A binder for this site on a RusA family crossover junction endodeoxyribonuclease from Bifidobacterium faces a chemically mixed surface. Exposed hydrophobic side chains on a pair of strands and a neighbouring helix lie among amides and basic residues, so nonpolar surface has to be covered alongside groups that are normally solvated. All structures here were predicted, and the verdicts on binding rest on computed assessments of their interfaces, not on measurement.

Target sequence: MNSIEFDVIGEPAPKGSYNAVTNRRTGKTAFIPNNKREMPWRQNVEHAATKAWHDRTGNPTMPRLDGPLTFNAVFYLTRPKTVKRALPTAKNDLDKIIRSTWDALTQSGLIADDGRIWQIGHASKRYADSQHKHGAHITIQWDRPQDHEKEQQP

Starting binder, a 64-residue minibinder: MSNEFYYSEFEKSAKILEKALGMNAERTLEIFKKVFRETPGDKGEAYQKARKVAVKLGLEEAER

Backbone model:
């Protein structure tokens, strides 16, 4: 088995939203993640990845695929009411959505580490519509069986 | 999903605040856990409330 493919339902969310916190006595400022949008998205990705692996293999133990891995995704974003253009070219940078998604894939145990992804095959963001609800379609592909066999057993 | 997942996520922020602003990470995390456990409903919402309260109180202590 050299690939796994699954859908995620829920609003894709970027990595990197931060809140500033200032100590008024010293004047120093720190930045901490706010995680408001990111956490629900990561949970949805984790659940979908876990379900997809279990449905395909019957195995509740996640594979920790260690690569080499190819990642593909189409993200479906909610269209704002005032936006009429065909493609989402404003906010929610594609790379930051990928970042949060890779963190969730690692946390789920589907992949061992996002450093094992040597290639993004295709990645895009689109607006959700009646045919594709907000979410993502994700495919993970791994290299030859001998590379896979070194790190895990079917 | 588990409470330990949310505690671990906030602990990262508490350590950042300790290093940068002089807050006590251990006390701040304990405030977070208390508020998180006491907030009914959606865990994502509980996280945001607990984070806000814990940071506010830990910062007030550091500013004294």
């Amino acid at each position: 088995m050299n690939s796994i493919e699954f859908d995620v339902i829920g609003e894709p969310a970027p990595k990197g939203s931060y809140n500033a916190v200032t100590n008024r006595r010293t004047g120093k400022t720190a930045f901490i993640p706010n995680n408001k949008r990111e956490m629900p998205w990561r949970q949805n990705v984790e659940h979908a990845a876990t379900k997809a692996w279990h449905d395909r293999t019957g195995n509740p133990t996640m594979p920790r695929l260690d690569g080499p891995l190819t990642f593909n995704a189409v993200f479906y974003l909610t269209r704002p009411k005032t936006v009429k253009r065909a493609l989402p070219t404003a906010k929610n940078d594609l790379d930051k959505i990928i970042r949060s998604t890779w963190d969730a894939l690692t946390q789920s145990g589907l992949i061992a580490d996002d450093g094992r992804i040597w290639q993004i095959g295709h990645a895009s963001k689109r607006y959700a519509d009646s045919q594709h609800k907000h979410g993502a379609h994700i495919t993970i592909q791994w290299d030859r069986p001998q590379d896979h066999e070194k790190e895990q057993q079917p | 999903m588990s409470n330990e997942f949310y505690y671990s996520e906030f602990e990262k922020s508490a350590k950042i605040l300790e290093k940068a602003l002089g807050m006590n990470a251990e006390r701040t995390l304990e405030i977070f856990k208390k508020v998180f456990r006491e907030t009914p409903g959606d865990k994502g919402e509980a996280y945001q409330k607990a984070r806000k309260v814990a940071v506010k109180l830990g910062l007030e202590e550091a500013e004294r």

In the starting model, binder helix 1 ran from the target's helical residues M39 and Q43 to its strand residues I32 and V21. Binder helix 3 also met the strands and reached the target's R24 loop. Each mutant carried one edit, chosen by a script, and was compared with the parent, meaning the best design up to that point.

## Mutant 1: L21Y

L21Y was predicted to be very harmful. In the parent, this helix 1 leucine lay against the target's V21, N23, K28, T29 and A30, and its backbone hydrogen-bonded to N23. The mutant could not be placed on the target with confidence, so its contacts are unknown. A long, rigid phenol probably did not fit the space between the strands that leucine had occupied.

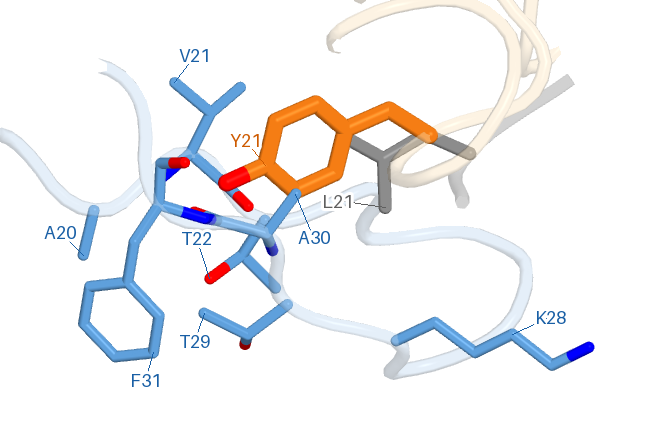
L21Y laid onto the parent's pose near target V21, T22 and K28 to F31, with the old side chain in gray, the new one in orange and target residues in blue. Throughout, dashed lines are the polar contacts of just the one model drawn; the discussion ignores those that don't recur across predictions.

## Mutant 2: R64Q

With R64Q, the modelled interaction was essentially unchanged. The binder's terminal arginine only grazed target R25, and glutamine did the same. Removing a positive charge near a basic loop might seem useful, but this position was apparently too peripheral to matter. The edit was not kept.

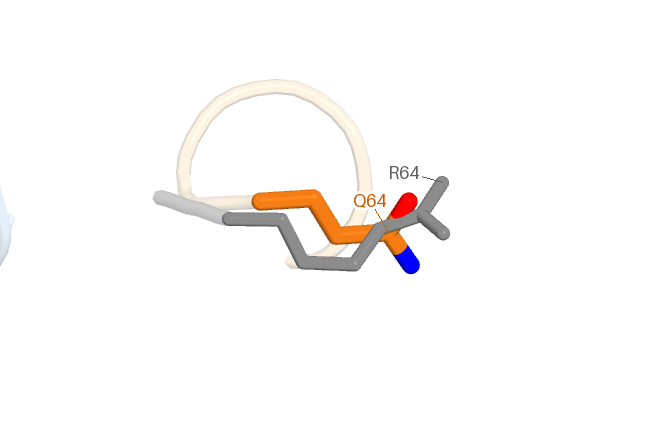
R64Q, with no target residue close enough to be drawn.

## Mutant 3: E63Q

E63Q was predicted to be harmless, though no improvement. The helix 3 glutamate had rested on target N23, hydrogen-bonded to the backbone of R24 and formed a salt bridge with its side chain. Glutamine, which has the same reach without the charge, gave up only the salt bridge. That exposed ion pair therefore seemed to contribute little. The parent stayed as it was.

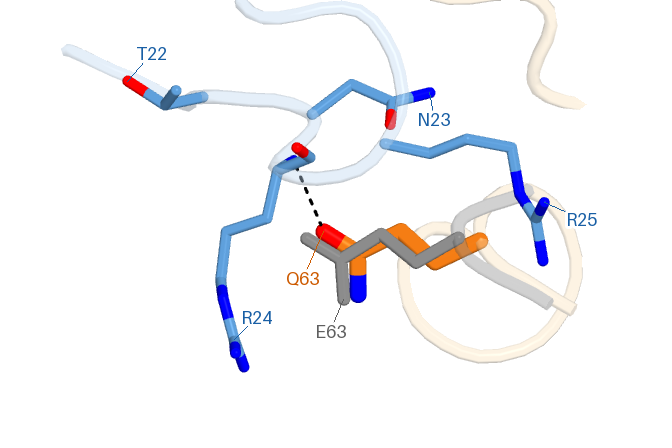
E63Q beside target T22, N23, R24 and R25.

## Mutant 4: Y6F

Y6F left the predicted affinity about where it was. The helix 1 tyrosine had covered target M39 and hydrogen-bonded to Q43. Phenylalanine lost the hydrogen bond but stayed on M39, while binder F5 picked up a contact with target R42. The hydroxyl thus appeared dispensable as long as the ring remained. Tyrosine was retained.

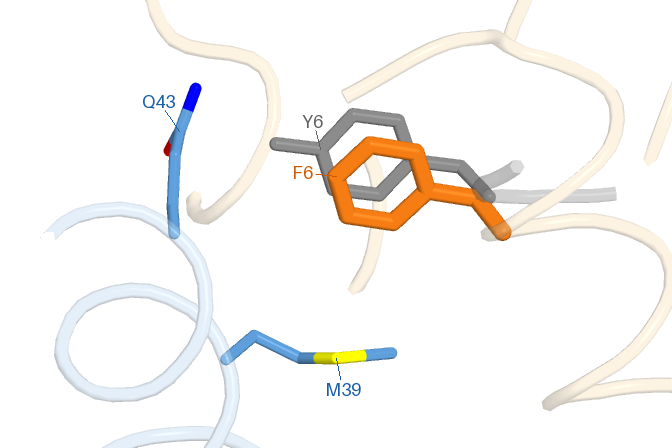
Y6F with target M39 and Q43.

## Mutant 5: F5I

The F5I mutant was predicted to bind more tightly, and it became the parent. Phenylalanine at this helix 1 position had touched target M39 and Q107; isoleucine kept both and also met R42 and Q43. Nearby, binder M1 reached target H47, the backbone of binder S2 hydrogen-bonded to Q43, and binder Y6 settled against P40. Binder Q48 lost its hydrogen bond to the backbone of target N34. The compact, branched side chain may have let the start of helix 1 sit more closely against the target helix.

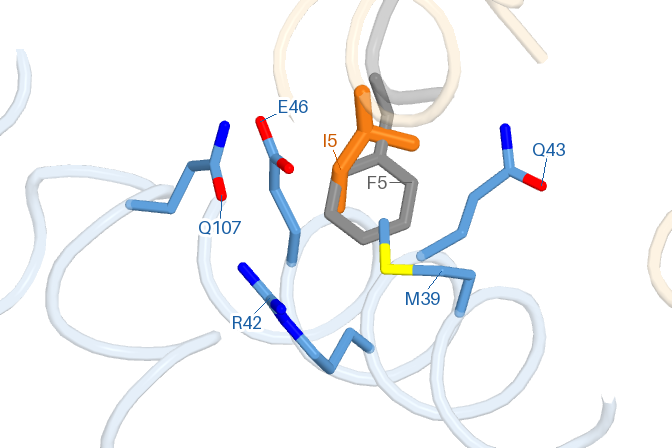
F5I, with the old binder laid onto the new pose, among target M39, R42, Q43, E46 and Q107.

## Mutant 6: S13M

S13M made the modelled interaction much weaker. Like the serine it replaced in helix 1, methionine touched target I32. Binder I16 gained contacts with target A30 and P33, and binder A20 with A30, but binder M1 left target H47 and Y6 no longer packed against P40 and Q43. This pattern suggests that the longer side chain shifted helix 1, trading its seat on the target helix for less useful contacts on the strand.

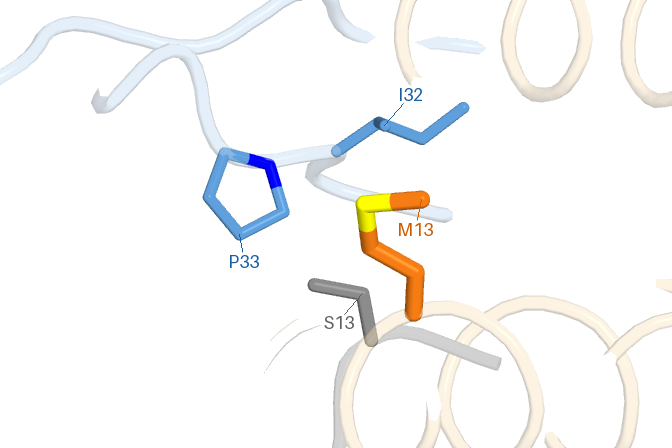
S13M, with the old binder laid onto the new pose, next to target I32 and P33.

## Mutant 7: L59H

L59H was expected to reduce affinity sharply. The helix 3 leucine had lain along target V21, T22 and N23, whereas the histidine mutant yielded no reliable bound arrangement. A flat, polar imidazole is presumably a poor substitute for an aliphatic side chain covering a valine.

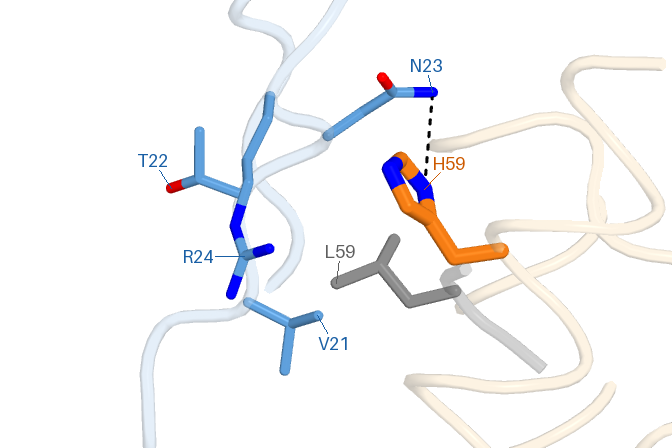
L59H alongside target V21, T22, N23 and R24.

## Mutant 8: V55K

Predicted binding was far weaker with V55K. This valine, a turn before L59 in helix 3, had packed against target V21, as had binder L17, L21 and L59. No dependable model of the mutant complex emerged. Lysine would bring both length and charge into that hydrophobic cluster, and either could account for the loss.

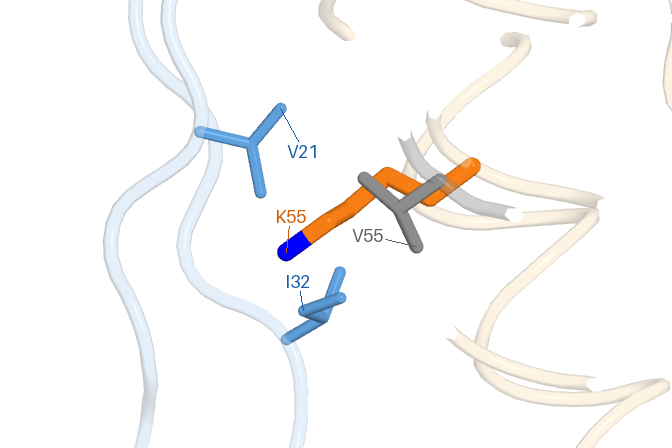
V55K near target V21 and I32.

## Mutant 9: E63R

E63R was predicted to be strongly harmful. In the current parent, the glutamate lay against target N23 and R24 and hydrogen-bonded to the R24 backbone. With arginine, the binder's position became too uncertain to assign contacts. Since neutral glutamine had been tolerated, the likely problem was a larger, positive side chain facing target R24 and R25, more than the loss of negative charge.

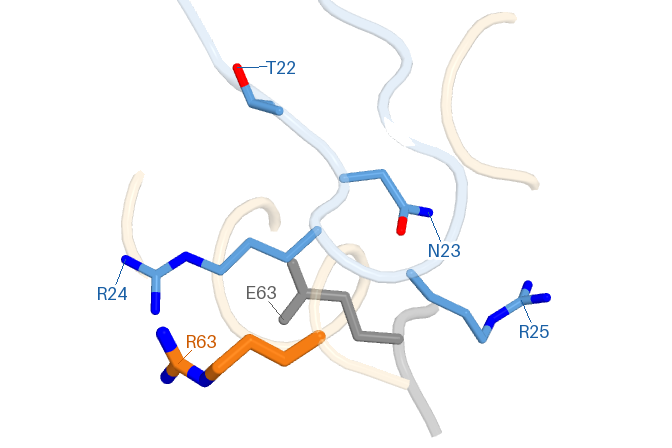
E63R laid onto the parent's pose, beside target T22, N23, R24 and R25.

## Mutant 10: R51Q

R51Q was expected to enhance affinity and was carried forward together with F5I. The helix 3 arginine had packed against target N19 and I32 and hydrogen-bonded to N19 and to the backbone of I32 and P33. Glutamine kept only the I32 packing and the bond to P33, and binder A62 lost a backbone hydrogen bond to target R25. These losses do not explain the gain. One possibility is that a shorter, neutral side chain was easier to bury against this basic target surface.

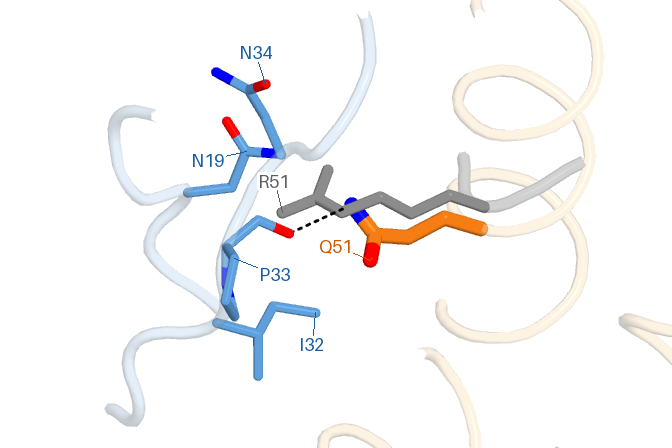
R51Q with target N19, I32, P33 and N34.

## Mutant 11: S13T

S13T made no appreciable difference to the modelled interaction and was not adopted. Threonine preserved the serine's contact with target I32. Binder A62 regained its backbone hydrogen bond to target R25, while binder L17 slipped off target V21. Taken with S13M, the result suggests room for an extra methyl group here but not for a long side chain.

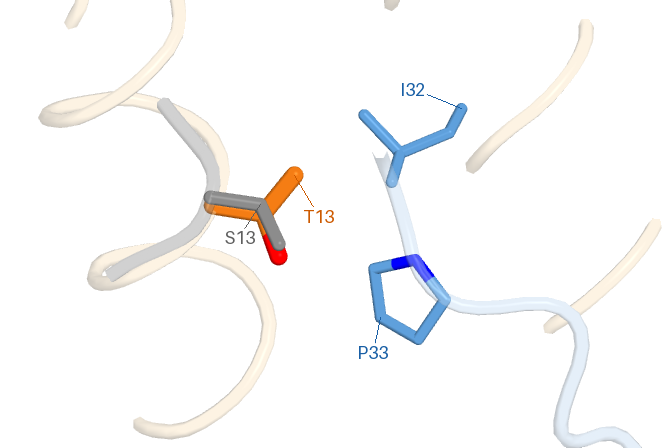
S13T next to target I32 and P33.

## Mutant 12: Y47F

The Y47F mutant was predicted to bind much more weakly. The helix 3 tyrosine had hydrogen-bonded to target N35 and packed against N35 and M39; phenylalanine retained only M39. Binder S13 and Q51 both came away from target I32, and new contacts from binder N3 to target Q43 and from binder A20 to target A30 evidently did not compensate. Unlike the hydroxyl of Y6, this one seemed important, perhaps because it held the middle of the interface in register.

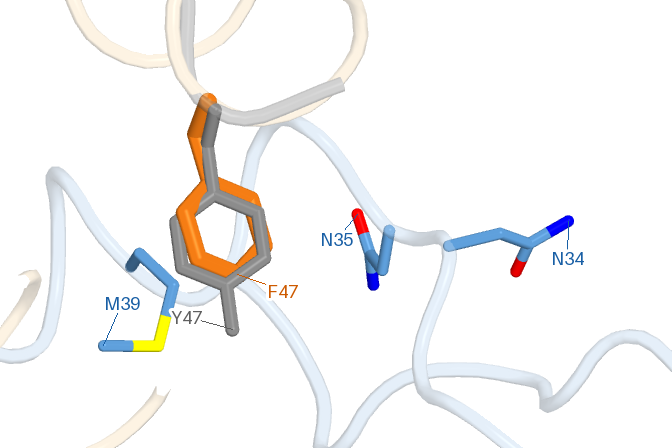
Y47F near target N34, N35 and M39.

## Mutant 13: E63A

The modelled interaction got weaker with E63A. In this parent, the glutamate had lain against target R24, forming a salt bridge with it and a hydrogen bond to its backbone. Alanine lost these, instead touching target R25 and making a backbone hydrogen bond to it, while binder Q51 gained a bond to target N19. Together with E63Q and E63R, this implies that the position favored a side chain able to accept a hydrogen bond from the R24 backbone, without a positive charge.

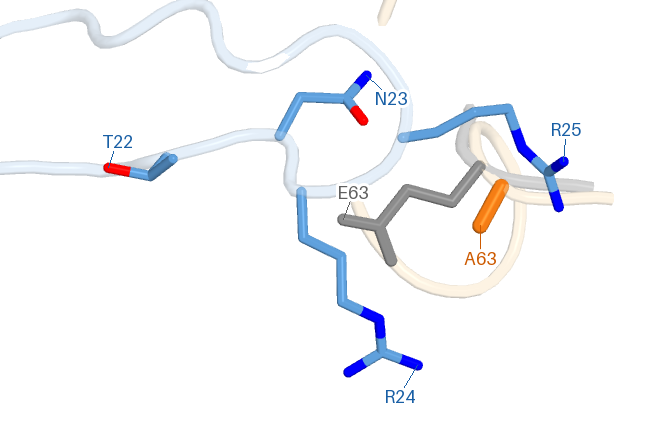
E63A beside target T22, N23, R24 and R25.

## Mutant 14: M1Q

M1Q was predicted to be helpful and joined F5I/R51Q in the new parent. The N-terminal methionine had by then no consistent contact with the target, whereas glutamine rested against target Q43. A polar amide may suit this exposed edge better than a hydrophobic thioether. The contacts explain the gain only in part, since binder Y47 also lost its contact with target M39, and binder Q51 its hydrogen bond to the backbone of target P33.

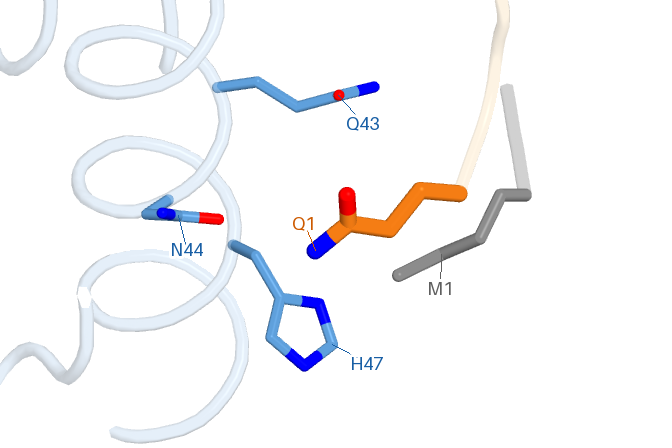
M1Q near target Q43, N44 and H47.

## Mutant 15: L59N

A large drop in affinity was predicted for L59N. Leucine had spanned target V21, T22 and N23, but asparagine reached only V21. Helix 1 also rearranged: binder S13 left target I32, binder L17 left target V21, and binder L21 lost its backbone hydrogen bond to N23. Binder I16 and A20 moved onto target A30, with A20 taking over the bond to N23. As with histidine, a polar replacement apparently failed to sustain the hydrophobic cluster around V21.

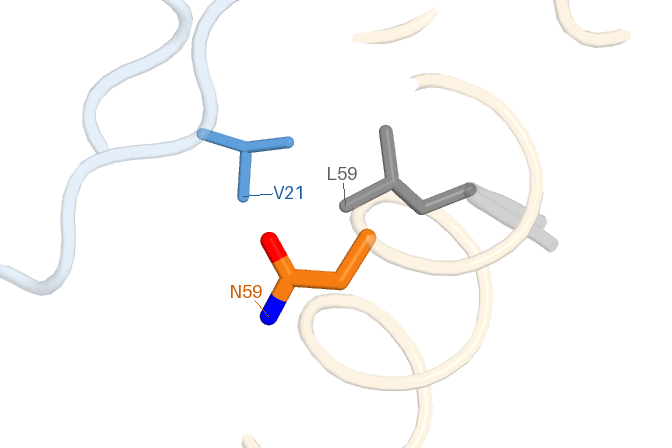
L59N, with the old binder laid onto the new pose, beside target V21.

## Mutant 16: Y6E

Y6E weakened the modelled interaction greatly. Tyrosine had packed against target M39, P40 and Q43 and hydrogen-bonded to Q43; glutamate kept the hydrogen bond alone. Binder I5 lost contact with target R42, and the relief of a close approach between binder K12 and R42, both positive, did not make up for the losses. Y6F had kept the ring without the bond and was tolerated, so packing by the ring appeared to be this residue's main contribution.

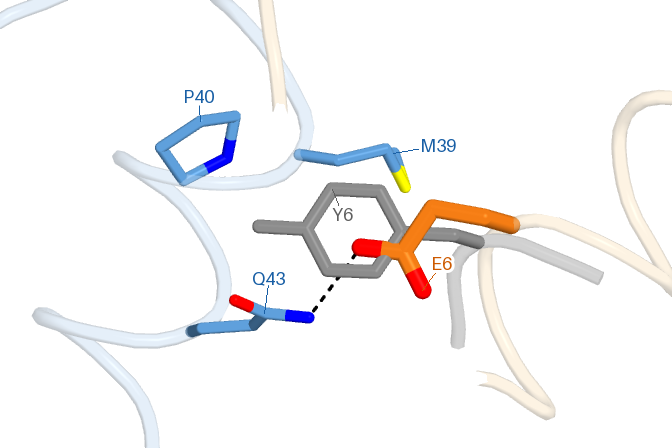
Y6E with target M39, P40 and Q43.

## Final design and site preferences

The best design overall was mutant 14, carrying M1Q/F5I/R51Q. It was predicted to bind far more tightly than the starting binder, and its interface was modelled with confidence.

Final binder: QSNEIYYSEFEKSAKILEKALGMNAERTLEIFKKVFRETPGDKGEAYQKAQKVAVKLGLEEAER

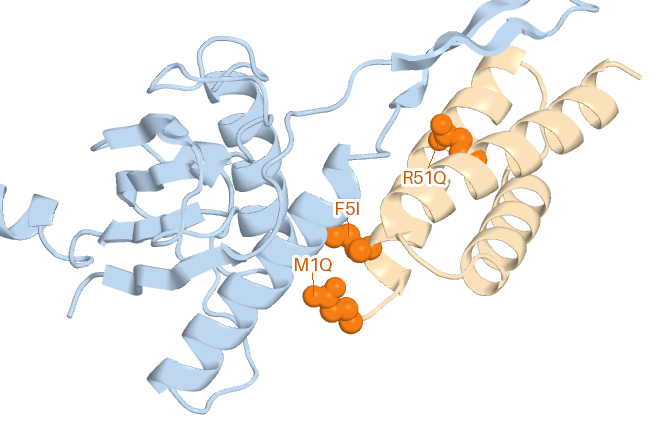
The final complex, with the target in pale blue, the binder in pale orange and side chains that differ from the start shown as orange spheres.

The predictions favored hydrophobic packing in two regions. On the target's strands, binder L21, V55 and L59 enclosed V21, with L17 alongside, and are best kept aliphatic. Against target I32, position 13 accepted small serine or threonine, and position 51 preferred glutamine to arginine. On the target helix around M39, the models favored isoleucine over phenylalanine at binder position 5 and an aromatic ring at position 6, with glutamine at position 1 beside target Q43.

Among polar contacts, the predictions favored keeping the hydroxyl of binder Y47 for target N35, and glutamate or glutamine at position 63 for the backbone of target R24. The Y6 hydroxyl, the charge on E63 and the arginine at position 64 each appeared dispensable. The models argued against extra bulk at positions 13 and 21, polar or charged replacements at 55 and 59, glutamate in place of the ring at 6, and either alanine or a positive charge at 63, facing the target's basic loop.